A proline at the end of a strand, just ahead of a glycine-rich tail, marks this site on a ThiS family protein from Planctomycetaceae. The binder is a nanobody, numbered sequentially along its chain rather than by an antibody scheme.

Target sequence: MPRVFIPPHVRRLVDGQKQIEVEGSTVEKLVSNLDAQYPGVREVLCLDGALKPGLAVAVDGSMSNRGLHQSVKQESEVHFLPAVGGG

Starting nanobody: QVQLQESGGGVVGPGGSLRLACAFSGRIDDEAVFAWFRQTPGEERDFVAAIVSAFGTTSYGDFVEGRFTITRDNAKNTVNLQMNFLKPEDTADYYCAAGNYDDSYDYYDYWGQGTQVTVSS

Folding the sequences together gives this model.
Amino acid sequence: MPRVFIPPHVRRLVDGQKQIEVEGSTVEKLVSNLDAQYPGVREVLCLDGALKPGLAVAVDGSMSNRGLHQSVKQESEVHFLPAVGGG
Amino acid sequence: QVQLQESGGGVVGPGGSLRLACAFSGRIDDEAVFAWFRQTPGEERDFVAAIVSAFGTTSYGDFVEGRFTITRDNAKNTVNLQMNFLKPEDTADYYCAAGNYDDSYDYYDYWGQGTQVTVSS
Repeated sequence: MPRVFIPPHVRRLVDGQKQIEVEGSTVEKLVSNLDAQYPGVREVLCLDGALKPGLAVAVDGSMSNRGLHQSVKQESEVHFLPAVGGG
Repeated sequence: QVQLQESGGGVVGPGGSLRLACAFSGRIDDEAVFAWFRQTPGEERDFVAAIVSAFGTTSYGDFVEGRFTITRDNAKNTVNLQMNFLKPEDTADYYCAAGNYDDSYDYYDYWGQGTQVTVSS
């Protein structure tokens, strides 16, 4: 299963866990499945069907502009990072 | 308050290497994210690399293609970017940034002044 690394501001929603194995073939599916187990996670990470402004995602150490649409492999590691903010 | 200062920029031929350093001072959250960005005139900043202090893990922009390595030296209070196999398109101002990983989550709050890297063709 893909391993999702939980940023600190989400951890109280997931019982303090720093990493969670979650099924999914895209970042969007990982977030949906994580939210199904831990209600509220989607609302913290996403806005209007995209990652929140100021949030980015890296899969296997690679960040791209695809955001939630990034493909995820069975053994992938997924990190959420701050993006370049507006100030 | 955190202060960041980049160094190590310069002029190098294609295929060359440079090592950028980012010295930081002040209170650093042990969950902080340190990152390098780059910018050419008239363009938005591009993400280069990040190191997530909470996990000790790293991430890179697509264009890096395994050529750069971000590391943190806790003894020296620096975050370093080793850049190998440099190309003319790597020419840019490089900025170090630091952000709170556990706060209102939309930024790098602290930025250095930048260091210029020029790869001559």

Nothing here is measured in a lab: every structure and every effect is computed. Each mutant is built from and compared with the working design, the best so far. Changes are always in the binder, and the residues they touch are the target's.

## Positions 31 and 55

Binder E31 rests on P8 and forms a salt bridge with R11, while binder F55 lies against F5 and K18. What is the net effect of E to N at position 31 with F to Y at position 55?

A large loss in predicted binding, with no reliable pose. Removing the charge or adding the hydroxyl could be responsible.

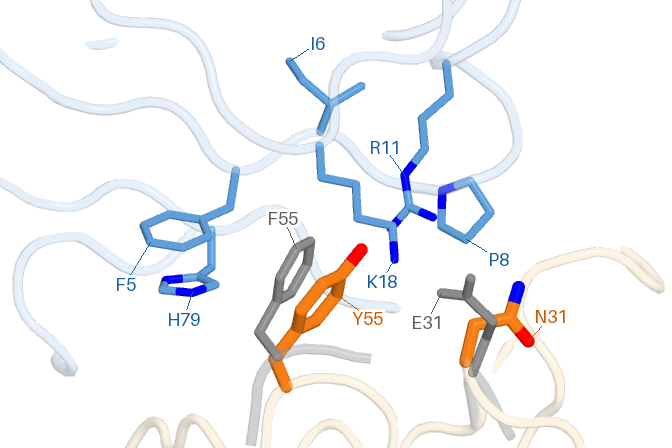
E to N at 31 and F to Y at 55, overlaid on the earlier pose near F5, P8, R11 and K18, with old side chains gray, new ones orange and target residues blue. Each close-up shows one of several predicted models, with close polar atoms joined by dashes; the text follows the consensus of the predictions, so the two can differ.

## Position 101

In CDR3, binder Y101 touches P7, P8 and P82 and hydrogen bonds to the F80 backbone. Does Y to V at position 101 reduce predicted binding?

No, predicted binding holds. Valine reaches P7, L81 and P82, so nonpolar contact may be enough to replace the hydrogen bond. The working design keeps its tyrosine.

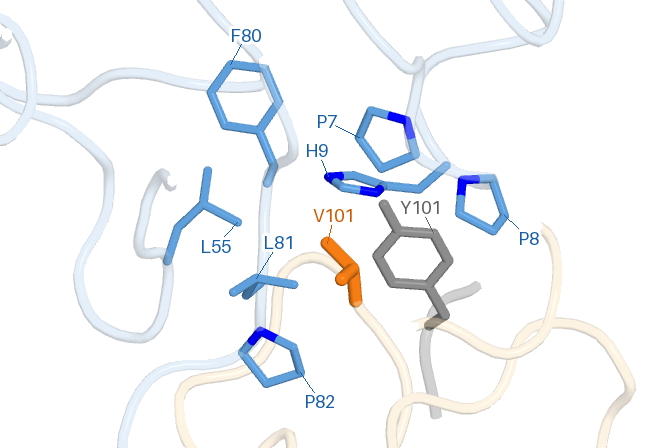
Y to V at 101, near target P7, P8, F80, L81 and P82.

## Position 55

Would one anticipate weaker predicted binding from F to M at position 55, replacing the CDR2 ring that meets F5 and K18?

Yes, predicted binding is much weaker, and no trustworthy pose emerges. Methionine is hydrophobic but flexible, and probably cannot stand in for a flat ring.

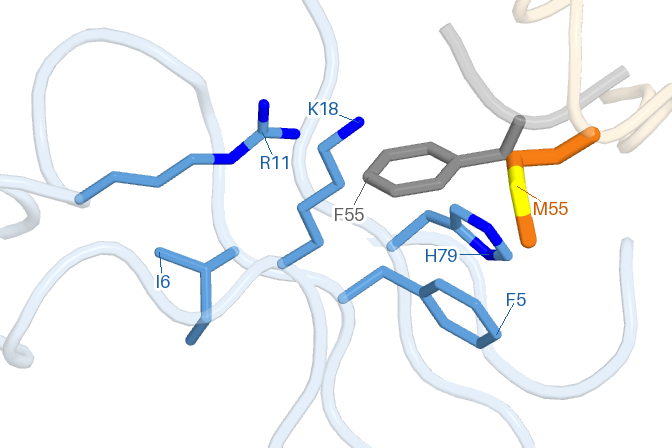
F to M at 55, near target F5, K18 and H79.

## Position 108

Binder Y108 covers P82 and A83 and hydrogen bonds to the P82 backbone. What is the net effect of Y to R at position 108?

Predicted binding falls sharply, and the binder cannot be placed with confidence. A charged, mobile side chain seems a poor match for this nonpolar stretch.

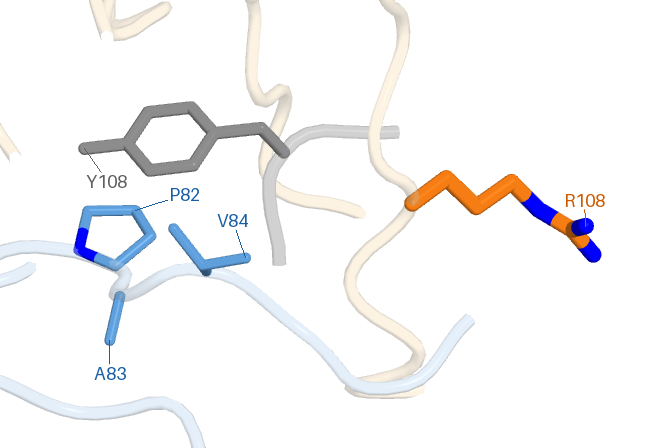
Y to R at 108, overlaid on the earlier pose beside target P82, A83 and V84.

## Position 55

Does F to L at position 55, the binder's contact with F5 and K18, reduce predicted binding?

Yes, predicted binding drops steeply, leaving no dependable pose. Leucine fares like methionine, which suggests that ring shape matters beyond hydrophobicity.

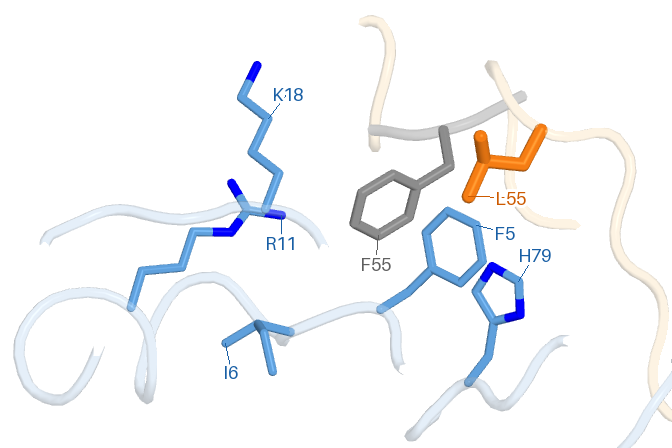
F to L at 55, near target F5, K18 and H79.

## Positions 31 and 106

Binder E31 meets P8 and R11, while binder D106 only grazes G54, G85 and G86. Would one anticipate weaker predicted binding from E to D at position 31 with D to E at position 106?

Yes, binding is predicted to be far weaker, with no credible pose. Both charges survive, so length may matter: aspartate might fall short of R11, or glutamate might crowd the interface.

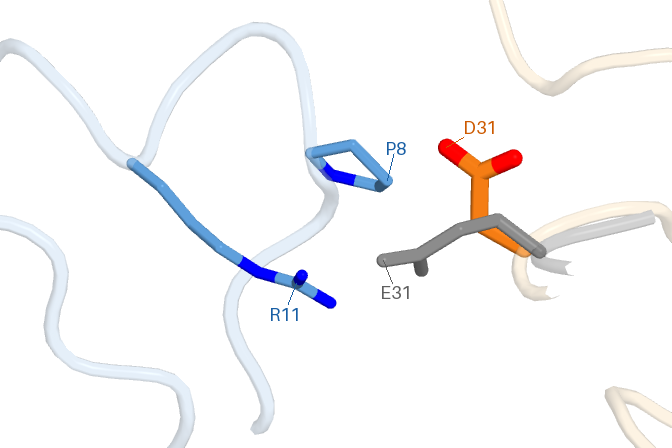
E to D at 31, overlaid on the earlier pose beside target P8 and R11.

## Position 52

Binder V52, in CDR2, just brushes L81. What is the net effect of V to I at position 52?

A large gain in predicted binding. Isoleucine sits against H79 and L81, its extra carbon plausibly filling a gap. CDR3 also rearranges: binder Y105 takes over P7 and P8 from Y101, which loses its bond to F80, and binder S104 meets H9. This mutant becomes the working design.

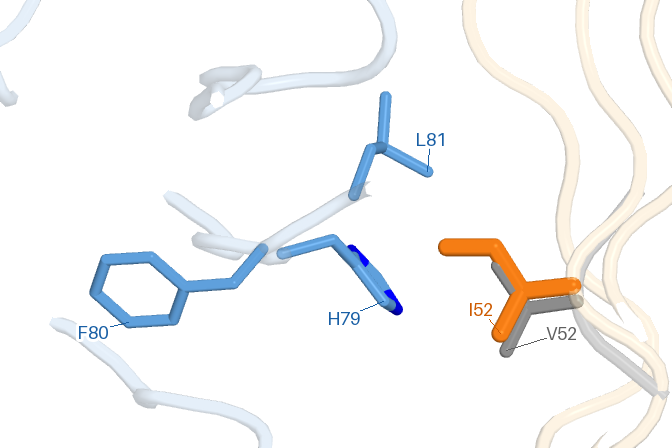
V to I at 52, near target H79, F80 and L81.

## Positions 31 and 107

Binder E31 pairs with R11 and touches P8, and binder Y107 lies along P53, G54, V84 and G85. Does E to D at position 31 with Y to K at position 107 reduce predicted binding?

Yes, it reduces predicted binding. Aspartate hardly reaches R11, lysine only skims P82, and binder Y108 leaves A83. Either the missing salt bridge or the missing ring could account for the loss.

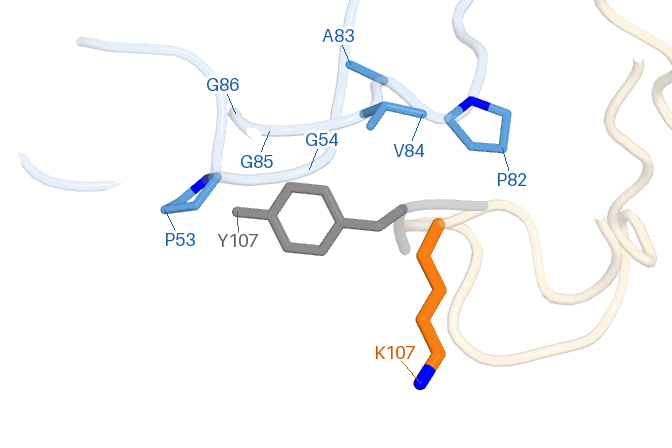
Y to K at 107, near target P53, G54, P82, V84 and G85.

## Position 105

Binder Y105 now covers P7, P8, H9, L55, F80, L81 and P82, with a backbone hydrogen bond to H9. Would one anticipate weaker predicted binding from Y to G at position 105?

Yes, binding is expected to weaken. Glycine makes no lasting contact. Binder Y101 returns to P7, P8 and F80, but apparently cannot make up for the ring removed from this largely hydrophobic patch.

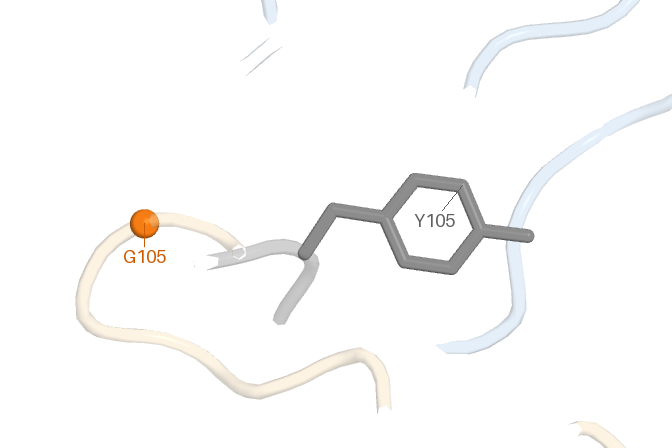
Y to G at 105, with the old binder overlaid on the new pose and no target residue close enough to draw.

## Positions 59 and 101

Binder S59 touches G61, and binder Y101 rests on P82. What is the net effect of S to V at position 59 with Y to W at position 101?

A net gain in predicted binding. Valine meets A58, while tryptophan spans P7, P8, H9, L55, F80, L81 and P82, displacing binder Y105 from P7 and P8. Both plausibly bury more nonpolar surface, though their shares are unknown. Both enter the working design.

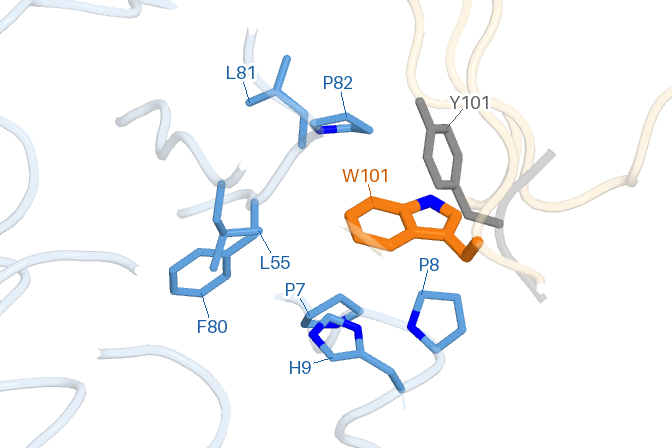
Y to W at 101, among target P7, P8, H9, L55, F80, L81 and P82.

## Positions 54 and 105

Binder A54 grazes R11, and binder Y105 now touches H9 and K52, hydrogen bonding to the lysine. Does A to I at position 54 with Y to G at position 105 reduce predicted binding?

No, predicted binding holds. Isoleucine only brushes R11 and K18, and glycine has no stable contact. Both positions seem peripheral in this pose, and neither change is kept.

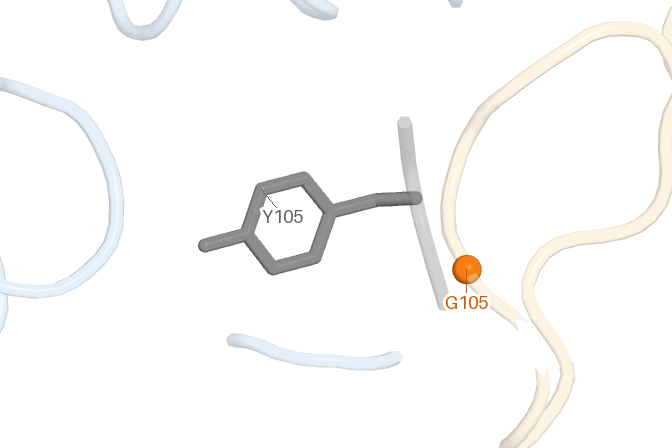
Y to G at 105, with the old binder overlaid on the new pose and no target residue within drawing range.

## Position 99

Binder G99 makes no consistent contact with the target. Would one anticipate weaker predicted binding from G to D at position 99?

No, comparable binding is predicted. Aspartate reaches P82, but a carboxylate probably gains little from a proline ring. The glycine stays.

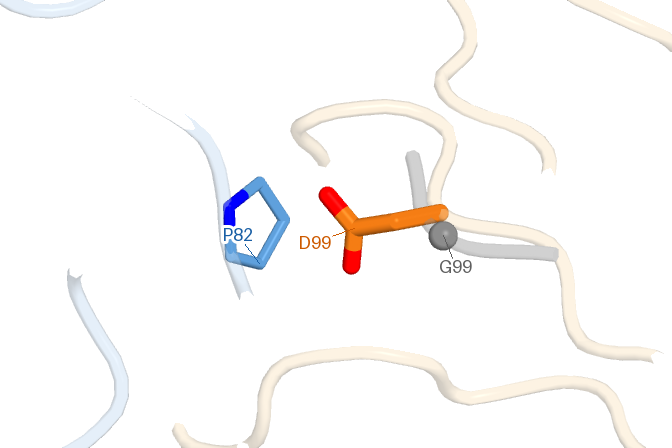
G to D at 99, beside target P82.

## Positions 59 and 105

Binder V59 sits on A58, and binder Y105 meets H9 and K52. What is the net effect of V to S at position 59 with Y to W at position 105?

A large loss in predicted binding. Serine returns to G61, while tryptophan reaches P7, H9, V10, V44, L45 and L55. That broad contact does not explain the loss; losing valine or crowding binder W101 might.

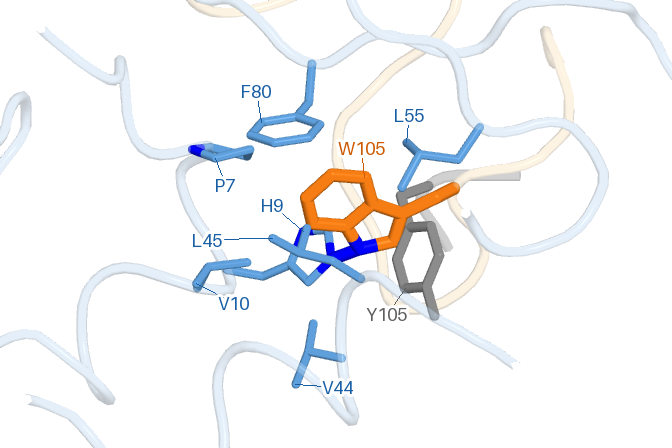
Y to W at 105, among target P7, H9, V10, V44, L45 and L55.

## Position 105

Does Y to G at position 105 alone, removing the side chain that meets H9 and K52, reduce predicted binding?

No, predicted binding holds, although glycine keeps no regular contact. The same change was costly earlier, but binder W101 now fills the central patch and probably makes this tyrosine dispensable. The working design is unchanged.

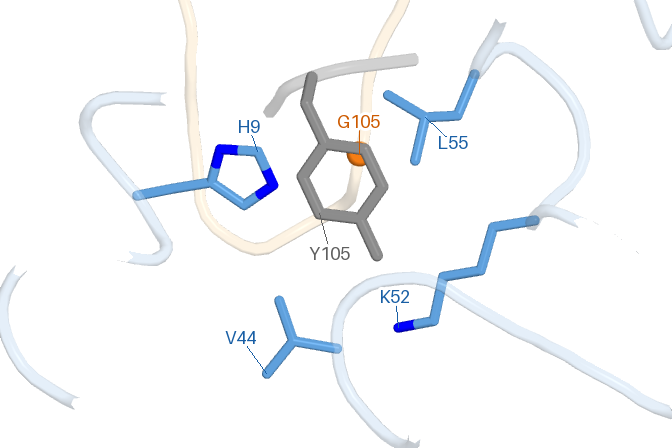
Y to G at 105, near target H9, V44, K52 and L55.

## Positions 105 and 106

Binder Y105 contacts H9 and K52, while binder D106 skims P53, G54 and A83. Would one anticipate weaker predicted binding from Y to G at position 105 with D to G at position 106?

No, better binding is predicted. Binder G105 only brushes H9, and G106 brushes G54 and P82. Since the change at 105 was neutral alone, the one at 106 appears to make the difference in this setting. The contacts do not show why; a more flexible loop or a removed charge might help. Both glycines join the working design.

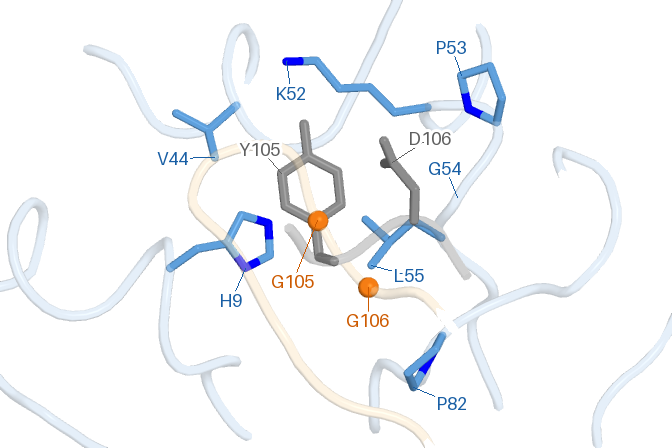
Y to G at 105 and D to G at 106, near target H9, K52, P53, G54 and P82.

## Positions 55 and 106

Binder F55 now touches F5, K18 and H79, and binder G106 grazes G54 and P82. What is the net effect of F to L at position 55 with G to W at position 106?

Predicted binding falls heavily. Leucine keeps only F5. Tryptophan meets P7, H9 and L55 and hydrogen bonds to H9, while binder W101 loses F80 and binder W111 loses V84. Leucine alone was damaging in the starting design, so it may suffice here, though the tryptophans may also compete.

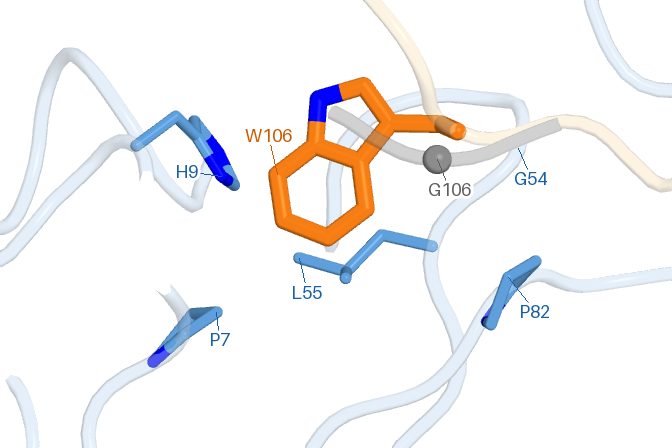
G to W at 106, near target P7, H9, G54, L55 and P82.

## Positions 59 and 100

Binder V59 rests on A58, and binder N100 just reaches P82. Does V to S at position 59 with N to L at position 100 reduce predicted binding?

Yes, predicted binding declines. Serine touches G61, and leucine finds no steady partner. Binder G106 and Y107 gain hydrogen bonds, but binder D62 and Y108 lose theirs to M63 and P82, and F55 leaves H79. The interface seems to shift, through either change or both.

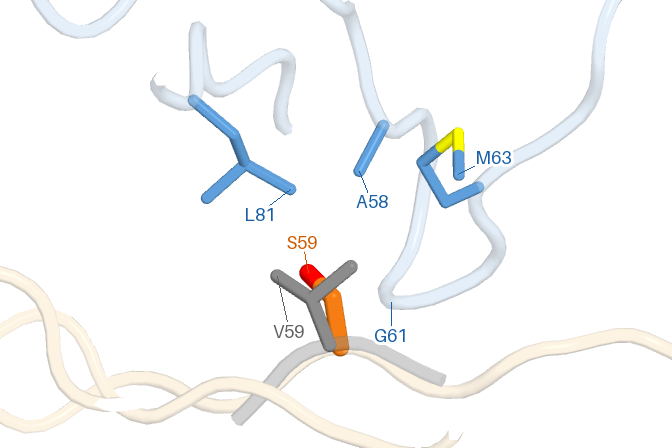
V to S at 59, near target A58, G61, M63 and L81.

## Positions 101 and 106

Binder W101 fills the patch between P7, H9, L55 and P82, and binder G106 skims G54 and P82. Would one anticipate weaker predicted binding from W to S at position 101 with G to D at position 106?

Yes, predicted binding is weaker. Serine touches only P8, and aspartate lies against L55. Vacating the patch and putting a charge beside leucine could both contribute.

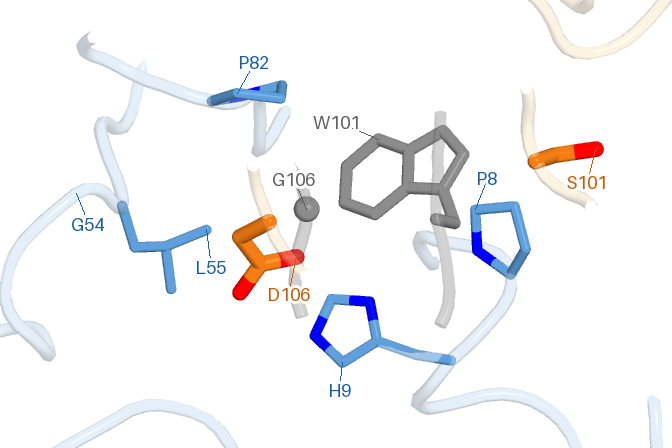
W to S at 101 and G to D at 106, with the old binder overlaid on the new pose near target P8, H9, L55 and P82.

## Positions 55 and 59

Binder F55 meets F5, K18 and H79, and binder V59 meets A58. What is the net effect of F to N at position 55 with V to Y at position 59?

A large loss in predicted binding, with no convincing pose. Losing the ring fits the other results at 55, but tyrosine may also be too bulky at 59.

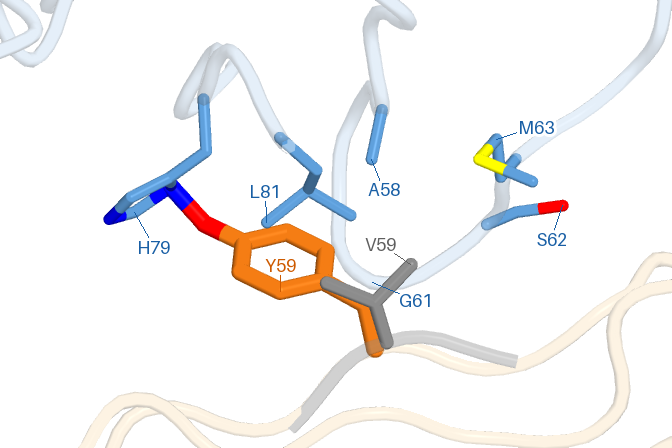
V to Y at 59, near target A58, G61, M63, H79 and L81.

## What the target asks of a binder

The best design carries V to I at position 52, S to V at 59, Y to W at 101, Y to G at 105 and D to G at 106. Its interface is confidently modelled, and its predicted binding is far better than at the start.

Final nanobody: QVQLQESGGGVVGPGGSLRLACAFSGRIDDEAVFAWFRQTPGEERDFVAAIISAFGTTVYGDFVEGRFTITRDNAKNTVNLQMNFLKPEDTADYYCAAGNWDDSGGYYDYWGQGTQVTVSS

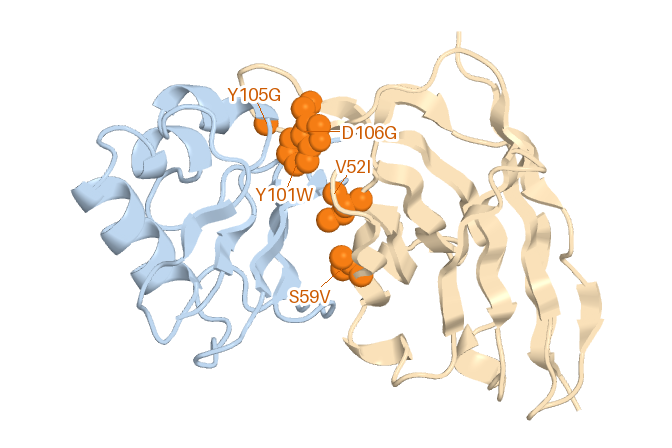
The final complex, with the target pale blue, the binder pale orange and side chains that differ from the start as orange spheres.

The predictions favor a large aromatic side chain in the patch formed by target P7, P8, H9, L55 and F80 to P82. Binder W101 supplies it, and with that in place, glycines suit positions 105 and 106.

They also favor phenylalanine at binder 55 against F5, K18 and H79, isoleucine at 52 against H79, and tyrosine at 108 over P82 to V84. Glutamate at 31, paired with R11, and valine at 59, on A58, look useful, though neither was changed alone. Untested framework contacts complete the interface: binder F37 and W111 on V84, F47 on M63 and L81, and backbone hydrogen bonds from Y60 to G61 and M63.

The predictions argue against methionine or leucine at 55 and arginine at 108. Less firmly, they discourage a shorter side chain at 31 and a second tryptophan at 105 or 106, where added contacts came with weaker predicted binding.